The target is bacterial D-arabitol-phosphate dehydrogenase.

Target sequence: MKAIVRTSLEAGSMSVQELPIPSIAEDEVLIRIEAVGVCGTDAHIYGGHVATKVPVVVGHELSGVVENIGNKVTGVKVGDRVVSRLNVEVCGVCRACLTGNPQMCEHRTCPGHIVDGAFADYMKIDAKQLIKIEDSISFEEAAMVEPMACVAHALVERTKVEPEDIVVLFGPGPIGLLALQMAKINGASKVVVVGTNSDENLRLPLAKKLGADYILNSQKDNVEDFISGLTNGQGADLCIECSGAAPAINTGIRSLRRQGRMCVIGLPGRKEIGIEWLTAAQKSLELVFSYSSSPLSWNMCLSMLGRKAIDVKSLISHTASLEDFKTIFDETAKGNVIKAIIKP

Starting binder: SYYYDDPIFRLRAREAGLEEYNEEELERYLNDPELLNEFVKRLKERFKKVNEKYKLDDDTILAVIYSGLQHEMSDPEKAQEVMRKVAAVFRAQ

This is the structural model for those sequences.
């Protein structure tokens, strides 16, 4: 089979290689990959900024068809169209596991970091991670379920969007564009999407098409003044932070009303960033961080896709083969791609 | 979705005592080969004990060390440079 393999921890140390098709254990499934999404993490791994096992097949945002099953597998069969959750191994006994949040287990392993991932013709995984998808959902749409689940975990389980909320959203990347749509689904009255100069050509126009009431460029517009005008001086009810940038976080803190909320989804490129902690404290804000996805959030996302409640196809700006991955990873890291799908 | 580490790498780095080092100590390894060599020897001894349970190969050990450096250092470029030097000495010993 063909696969994208990371061969060292150095930058640019990925290549397409011929590998044996994985053998499967009695409780495992072999998936023939039909679509796999490119995540910002994959681009950072290629840039040498993220630790993984080497050698490893990368990628984790997959959809495909069950090619083979182990002899103890129940609940799925050969020919089933599936997505896969990412909890390859968890301890099952910690607080995170016992509360339905196995993604927070310290023993968690995921495809594409320590075990072979989805940028290949085939991938194996424990059958319990698989979810069958409806015939009406394309493989390209299904590959978006992983990033959708991260947003659903954030906006439904971690920080609820309330009816009539006025929302300011920073970072119109794939996460931000999914968060925009889920905020509107959950009853937000207005969503103001904020990007930068790099977002003007593709991402901000798409945010408007997907239901943003307003689009702003923080390098050209005064975001805080705009929110003040929109809210009669009170401030926004909710900030959804998808950029990880300190200026955006601080503008969000200043733009929130007293007792407002911030849902933090974006990850900074640095361990430490300067934020206006005193302003947040004096406003009595809720700052809630969300990381990865719960098992329950995947079922929510498949329901939304099945009902046609969310448009993920419009986020797919690029489709490529395994062989073209280097250009797509480079362009993803530069922010020139909204979402790329690799079709093996 | 955007992920910077696998939780298991951080757990193994903690078990090997990588959180015992501060950023200032780690940055000195950029310019002091003797301190770097001693650091790598100490890490190898600690991973020998970790491997009584887990039998990690050298490539997995190096990935765990890199995850630990990224956690302890605020500058990702310096963490990567320290890691490059550590990997070279680790393989040479």
């Amino acid at each position: 089979m063909k696969a994208i393999v990371r061969t060292s921890l150095e930058a640019g140390s990925m290549s397409v290689q011929e590998l044996p098709i994985p053998s499967i254990a009695e409780d495992e499934v072999l998936i023939r990959i039909e679509a796999v999404g490119v995540c910002g993490t994959d681009a950072h791994i290629y840039g040498g900024h993220v630790a993984t096992k080497v050698p490893v097949v990368v990628g984790h945002e997959l959809s495909g068809v069950v090619e083979n099953i182990g002899n103890k597998v129940t609940g799925v069969k050969v020919g089933d169209r599936v997505v896969s959750r990412l909890n390859v191994e968890v301890c099952g006994v910690c607080r995170a596991c016992l509360t339905g949040n196995p993604q927070m287990c310290e023993h968690r392993t995921c495809p594409g970091h320590i075990v072979d991932g989805a940028f290949a013709d085939y991938m194996k995984i424990d059958a319990k991670q698989l979810i069958k998808i409806e015939d009406s959902i394309s493989f390209e749409e299904a590959a978006m379920v992983e990033p959708m689940a991260c947003v659903a975990h954030a906006l439904v389980e971690r920080t609820k969007v309330e009816p009539e909320d006025i929302v300011v959203l920073f970072g119109p990347g794939p996460i931000g564009l999914l968060a925009l749509q889920m905020a509107k689904i959950n009853g937000a009255s207005k969503v103001v999407v904020v990007g930068t100069n790099s977002d003007e050509n593709l991402r901000l126009p798409l945010a408007k098409k997907l239901g943003a009431d307003y689009i702003l460029n923080s390098q050209k517009d005064n975001v805080e003044d705009f929110i003040s005008g929109l809210t009669n001086g009170q401030g926004a009810d909710l900030c959804i932070e998808c950029s990880g940038a300190a200026p955006a976080i601080n503008t969000g803190i200043r733009s929130l009303r007293r007792q407002g909320r911030m849902c933090v989804i974006g990850l900074p490129g640095r361990k430490e960033i300067g934020i206006e902690w005193l302003t947040a404290a004096q406003k009595s804000l809720e700052l809630v961080f969300s990381y990865s996805s719960s098992p329950l959030s995947w079922n929510m996302c498949l329901s939304m896709l099945g009902r046609k409640a969310i448009d993920v196809k419009s986020l797919i700006s690029h489709t490529a083969s395994l062989e073209d991955f280097k250009t797509i990873f480079d362009e993803t890291a530069k922010g020139n791609v909204i979402k790329a799908i690799i079709k093996p | 979705s955007y992920y910077y580490d696998d939780p298991i790498f951080r757990l193994r780095a903690r078990e090997a005592g990588l959180e015992e080092y501060n950023e200032e100590e780690l940055e000195r390894y950029l310019n002091d080969p003797e301190l770097l060599n001693e650091f790598v020897k100490r890490l190898k001894e600690r991973f020998k004990k970790v491997n009584e349970k887990y039998k990690l190969d050298d490539d997995t050990i190096l990935a765990v060390i890199y995850s630990g450096l990224q956690h302890e250092m605020s500058d990702p470029e310096k963490a990567q440079e320290v890691m490059r030097k550590v990997a070279a000495v680790f393989r040479a010993q």

All structures and all shifts in binding described here are computed predictions that no measurement has confirmed.

Problem 1. The binder's loop residue Tyr2 rests against target Gly40 and Leu267. Its Ile8, in helix 1, touches target His107 and Thr109 and shares a backbone hydrogen bond with Glu106. How does Y2G/I8L fare?

Solution. It ranks about the same, so the starting binder remains the incumbent. Gly2 only grazes target Cys39 and Thr41, while Leu8 keeps the backbone bond and meets target His107 and Ile114. That bond requires no particular side chain, which may help explain the tolerance.

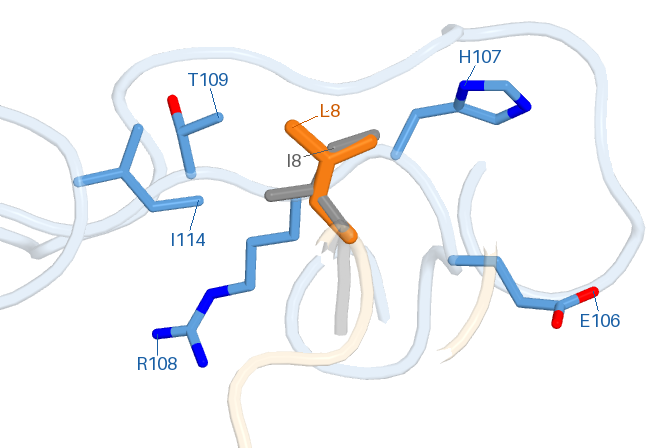
I8L beside target Glu106, His107, Thr109 and Ile114, with the old side chain gray, the new one orange and target residues blue. In every panel, a dashed line is a polar contact in that particular model; the text counts only contacts that most of the models share.

Problem 2. Binder Glu72, in helix 4, skims target Lys271. Binder Arg84, in helix 5, lies against target Glu10 and forms a salt bridge with it. What follows from E72Q/R84L?

Solution. Predicted binding is stronger, and this candidate becomes the incumbent. Gln72 has no lasting contact, whereas Leu84 settles against target Leu9 and Glu10. Elsewhere, binder Asp57 gains a salt bridge to target Lys53. Pairing two leucines may be worth more than the lost charge pair, though the mutations were not tested separately.

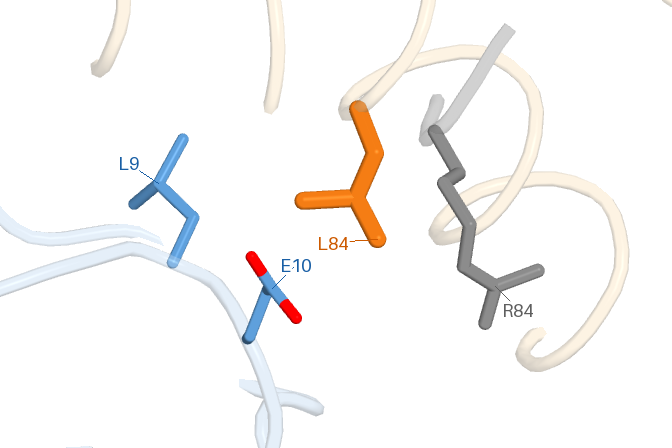
R84L with target Leu9 and Glu10.

Problem 3. In the incumbent's loops, Ser1 has no consistent partner and Asp57 pairs with target Lys53. What does S1Y/D57Q do?

Solution. The ranking hardly moves, and the incumbent stays. Tyr1 brushes target Leu267, and Gln57 makes no stable contact. The salt bridge seems dispensable, unless the tyrosine offsets its loss.

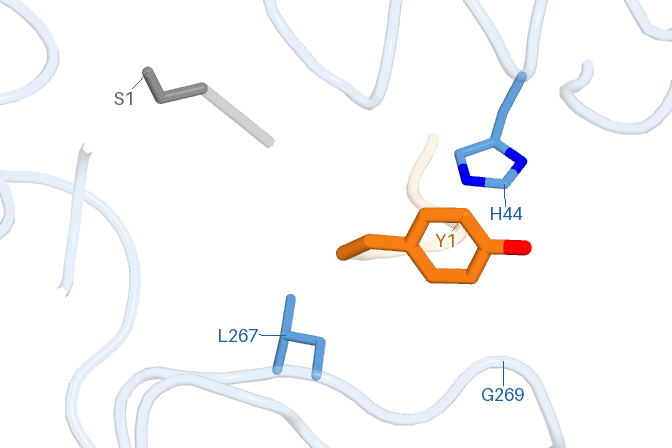
S1Y near target His44, Leu267 and Gly269, with the old binder overlaid on the new pose.

Problem 4. Binder Leu11, in helix 1, leans on target Glu106 and His107, and binder Asp59, in helix 4, on target Lys53 and Val54. How does L11R/D59E compare?

Solution. Computed binding goes down, so neither mutation is kept. Arg11 scarcely reaches the leucine's partners, and Glu59 retains only target Val54. The hydrogen bond from binder Glu77 to target His49 also disappears. The longer side chains may fit less snugly, but either could be responsible.

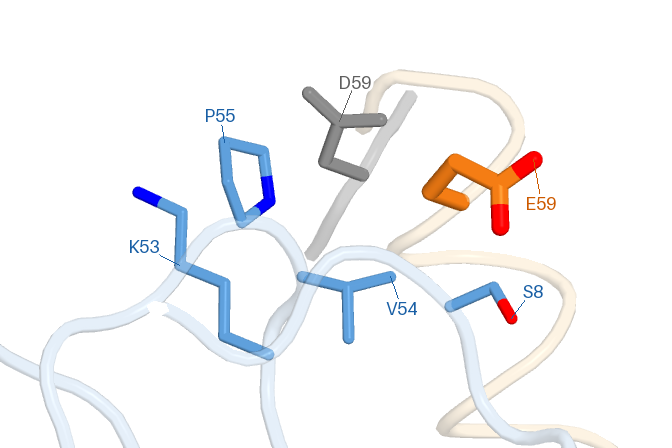
D59E with target Lys53, Val54 and Pro55.

Problem 5. Binder Ser1 still lacks a regular partner. In the same loop, Asp6 touches target Thr109, Cys110 and His113 and hydrogen-bonds to the Cys110 backbone. What happens with S1G/D6A?

Solution. Predicted binding is essentially unchanged, leaving the incumbent in place. Ala6 has only a faint contact with target His113, while the Gly1 backbone bonds to target Thr41. Either the aspartate contributes little or the new bond compensates.

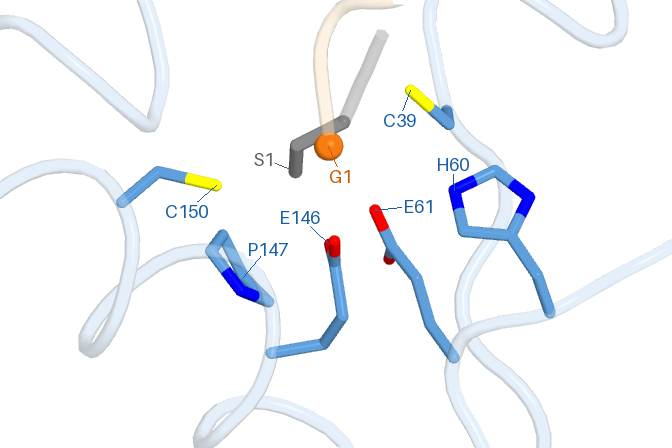
S1G among target Cys39, His60, Glu61 and Cys150.

Problem 6. The binder's loop residue Asp5 lightly touches target Val50, Ala51 and His113. Where does D5Q rank?

Solution. It comes out about level and is not adopted. Gln5 grazes the same residues plus target Tyr291, suggesting that charge matters little at this loosely engaged position. Binder Tyr4 gains contacts with target Arg108, Cys110 and His113, without evident benefit.

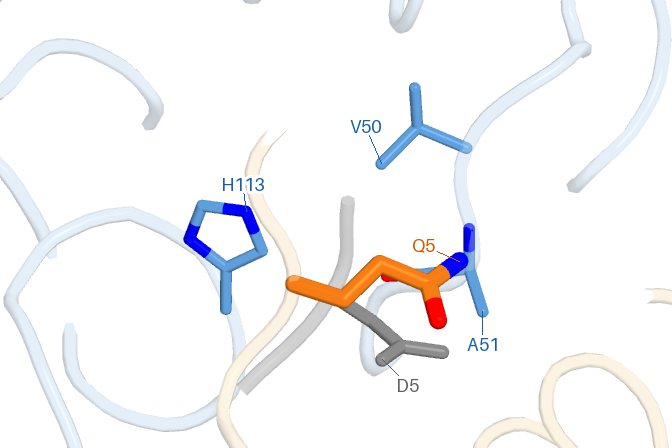
D5Q near target Val50, Ala51 and His113.

Problem 7. Binder Leu84 sits against target Leu9 and Glu10. What is the effect of L84K, which returns a positive charge to this site?

Solution. By the model, this candidate is less likely to bind, so Leu84 stays. Lys84 loses target Leu9 and only brushes Glu10, and the binder's Asp6 and Ile8 both lose their packing against target Thr109. Together with the earlier arginine replacement, this suggests that nonpolar contact suits the site better than a complementary charge.

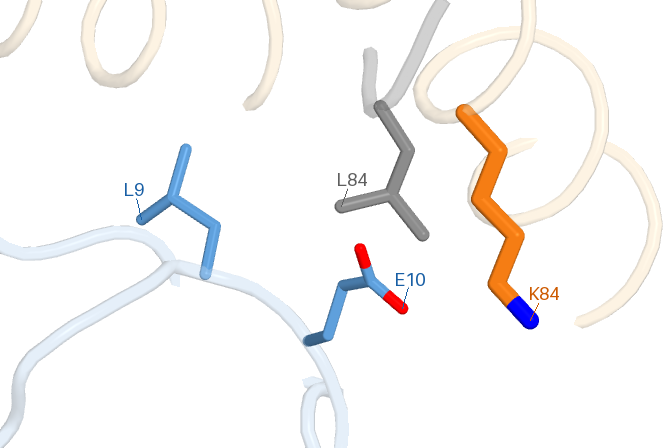
L84K with target Leu9 and Glu10.

Problem 8. In the incumbent, Tyr2 makes only glancing contact with target Thr41 and Tyr291. Does Y2I change the prediction?

Solution. Not appreciably, and the incumbent holds. Ile2 nestles against target Leu267, and the backbone of binder Ser1 bonds to target Glu61. This end of the chain may be adaptable enough to find several comparable arrangements.

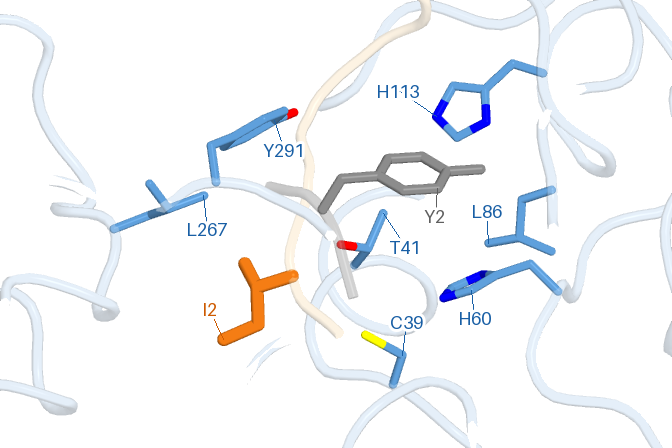
Y2I among target Cys39, Thr41, Leu267 and Tyr291.

Problem 9. In the binder's helix 1, Pro7 contacts target Glu106 and Arg108, and Leu11 contacts target Glu106 and His107. How does the more polar P7Q/L11S perform?

Solution. Computed binding stays about where it was, and the pair is set aside. Gln7 keeps the proline's partners and bonds to the backbone of target Gln103, while Ser11 retains only Glu106. Binder Ile8 switches its backbone bond from target Glu106 to Arg108. New polar contacts may balance the reduced packing.

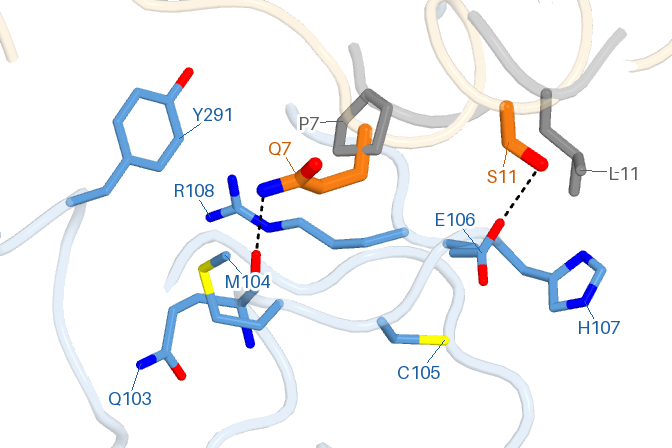
P7Q/L11S beside target Gln103, Glu106, His107 and Arg108.

Problem 10. Binder Tyr66, in helix 4, lies against target Leu9 and Ala51 and hydrogen-bonds to the Gly48 backbone. What comes of Y66H?

Solution. The candidate ranks better and takes over as incumbent, carrying E72Q/R84L along. His66 keeps only target Ala51, so its own contacts do not explain the gain. Elsewhere, binder Pro76 and Glu77 now press against target His49, and binder Ile8 adds a backbone bond to target Arg108. The smaller ring may let the surrounding interface seat more closely.

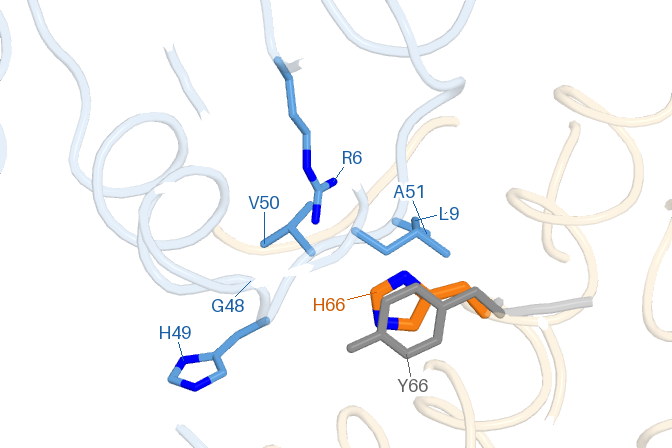
Y66H with target Leu9, Gly48, His49 and Ala51.

Problem 11. Binder Asp6 now touches target Thr109 and His113 and bonds to the Cys110 backbone. How does the model judge D6Y?

Solution. Predicted binding is weaker, and Asp6 is retained. Tyr6 keeps only target His113, and neighboring binder Pro7 loses its packing against target Glu106 and Arg108. Since alanine was tolerated here alongside S1G, disruption by a bulky ring is a likelier cause than the missing hydrogen bond alone.

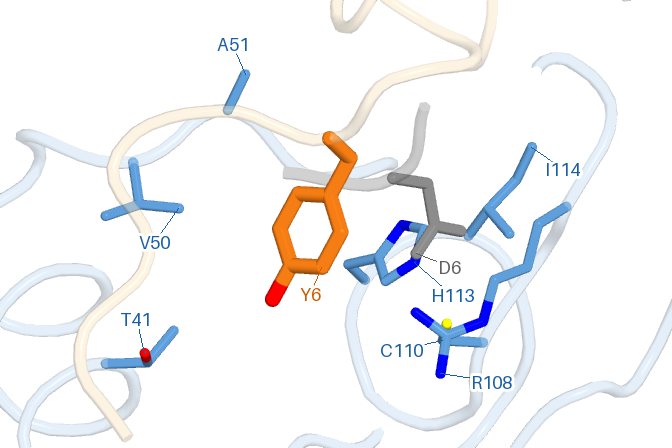
D6Y near target Arg108, Cys110, His113 and Ile114.

Problem 12. Binder Asp6 has those same contacts with target Thr109, Cys110 and His113, and binder Leu11 rests on target Glu106 and His107. What about D6W/L11N?

Solution. This candidate ranks worse and is dropped. Trp6 merely skims target Val50 and Ala51, Asn11 hardly reaches target Glu106, and binder Pro7 again loses its packing. The resemblance to D6Y points to bulk at position 6, although L11N may contribute.

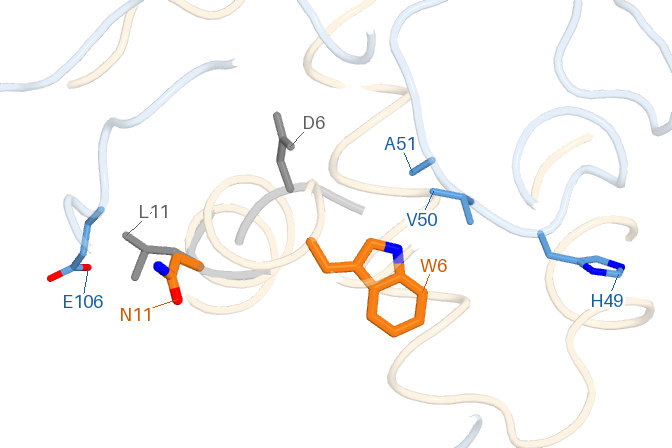
D6W/L11N near target His49, Val50, Ala51 and Glu106, with the old binder superimposed on the new pose.

Problem 13. Binder His71, in helix 4, hydrogen-bonds through its backbone to target Lys271. What does H71Y bring?

Solution. There is little change in rank, so His71 remains. Tyr71 preserves the bond and also lies against the lysine. Extra contact with such a flexible side chain may be worth little.

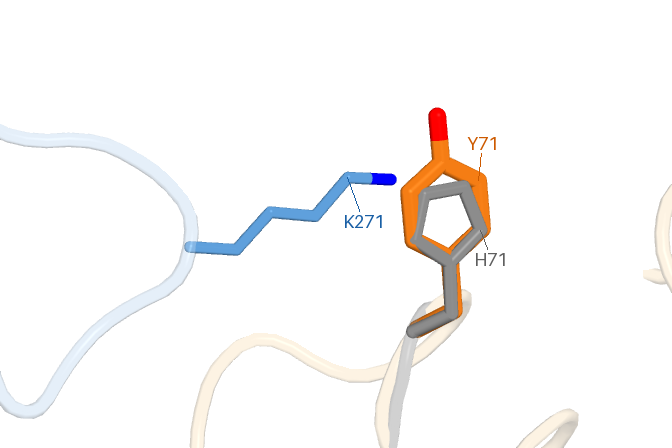
H71Y with target Lys271.

Problem 14. Binder Gln70, also in helix 4, bonds to the backbones of target His49 and Ala51 and touches Val50. How does Q70L turn out?

Solution. The model finds it about as likely to bind, and the incumbent is kept. Leucine's side chain cannot form those bonds but fits against all three residues, while binder His66 gains a bond to the target Gly48 backbone. These gains plausibly offset the lost bonds.

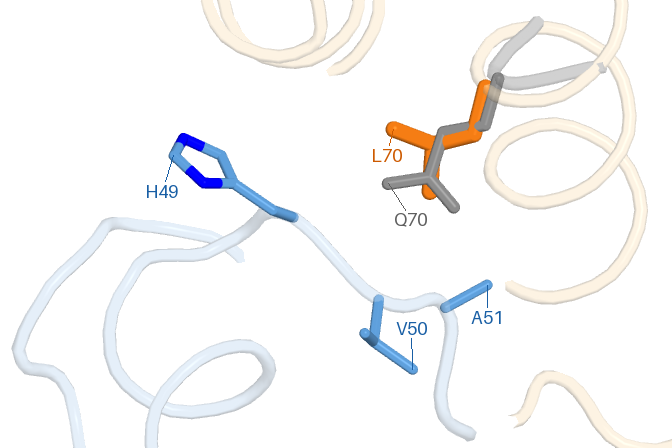
Q70L beside target His49, Val50 and Ala51.

Problem 15. Binder Asp59 now leans only on target Lys53. What happens when D59N removes its charge?

Solution. Computed binding holds roughly steady, and the mutation is not carried forward. Asn59 touches target Lys53 and Val54 and bonds to the Val54 backbone. A negative charge appears unnecessary here when a similarly sized polar group replaces it.

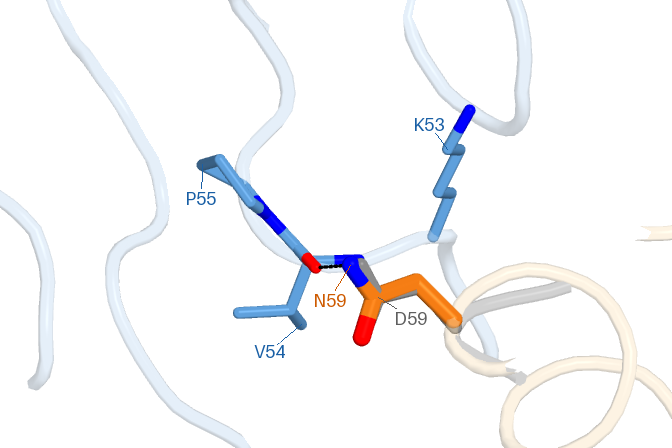
D59N with target Lys53, Val54 and Pro55.

Problem 16. In this incumbent, Tyr2 rests on target Leu267, bonds through its own backbone to target Thr41, and bonds to the backbone of target Ser292. What does Y2G do alone?

Solution. The two designs rank about equally, and the incumbent stands. Gly2 only grazes target Thr41, His44, Val50 and Leu267, and binder Tyr3 loses its packing against target His44. The contacts do not explain this tolerance, but it agrees with the earlier position 2 candidates.

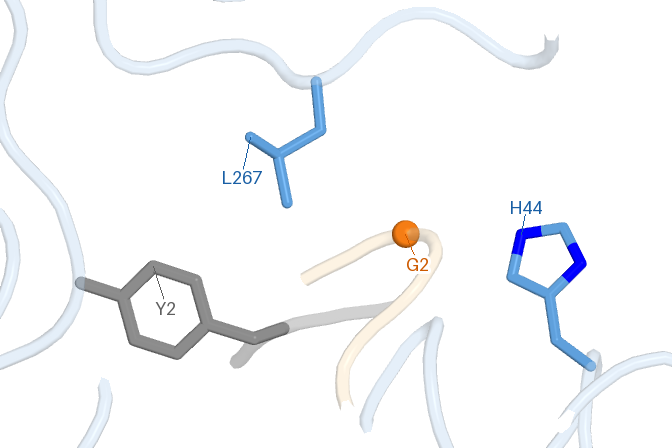
Y2G near target His44 and Leu267, with the old binder overlaid on the new pose.

The best design overall carries Y66H/E72Q/R84L. It ranks far better than the starting binder, and its interface is predicted with confidence.

Final binder: SYYYDDPIFRLRAREAGLEEYNEEELERYLNDPELLNEFVKRLKERFKKVNEKYKLDDDTILAVIHSGLQHQMSDPEKAQEVMLKVAAVFRAQ

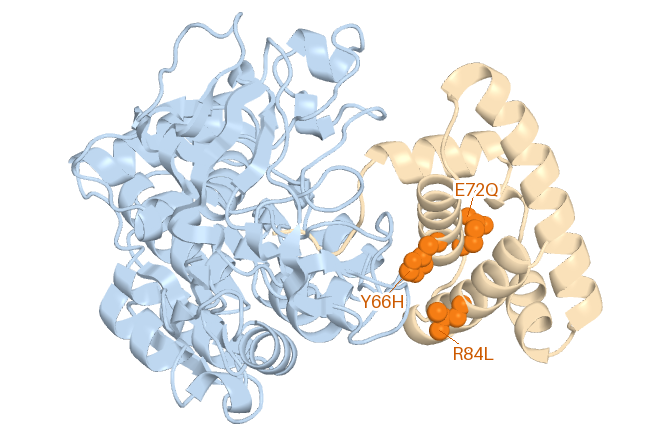
The whole final complex, with the target pale blue, the binder pale orange and the side chains changed by Y66H/E72Q/R84L as orange spheres.

Against this target, the predictions favor a nonpolar leucine at binder position 84, beside target Leu9, and histidine over tyrosine at binder position 66, beside target Ala51. Gln72 accompanies them, with no separate evidence of benefit. The modelled interface also rests on binder positions 6 to 9: a small residue at 6, Pro7 against target Glu106 and Arg108, an aliphatic residue at 8 whose backbone bonds to that same pair, and Phe9 against target Ala51, Thr52, His113 and Ile114.

Binder positions 2, 5, 70 and 71 accept the alternatives tried, and 59 accepts asparagine, so added contacts alone do not ensure stronger predicted binding. The predictions disfavor lysine at 84 and large aromatic rings at 6, and, less certainly because they came in pairs, arginine or asparagine at 11 and glutamate at 59.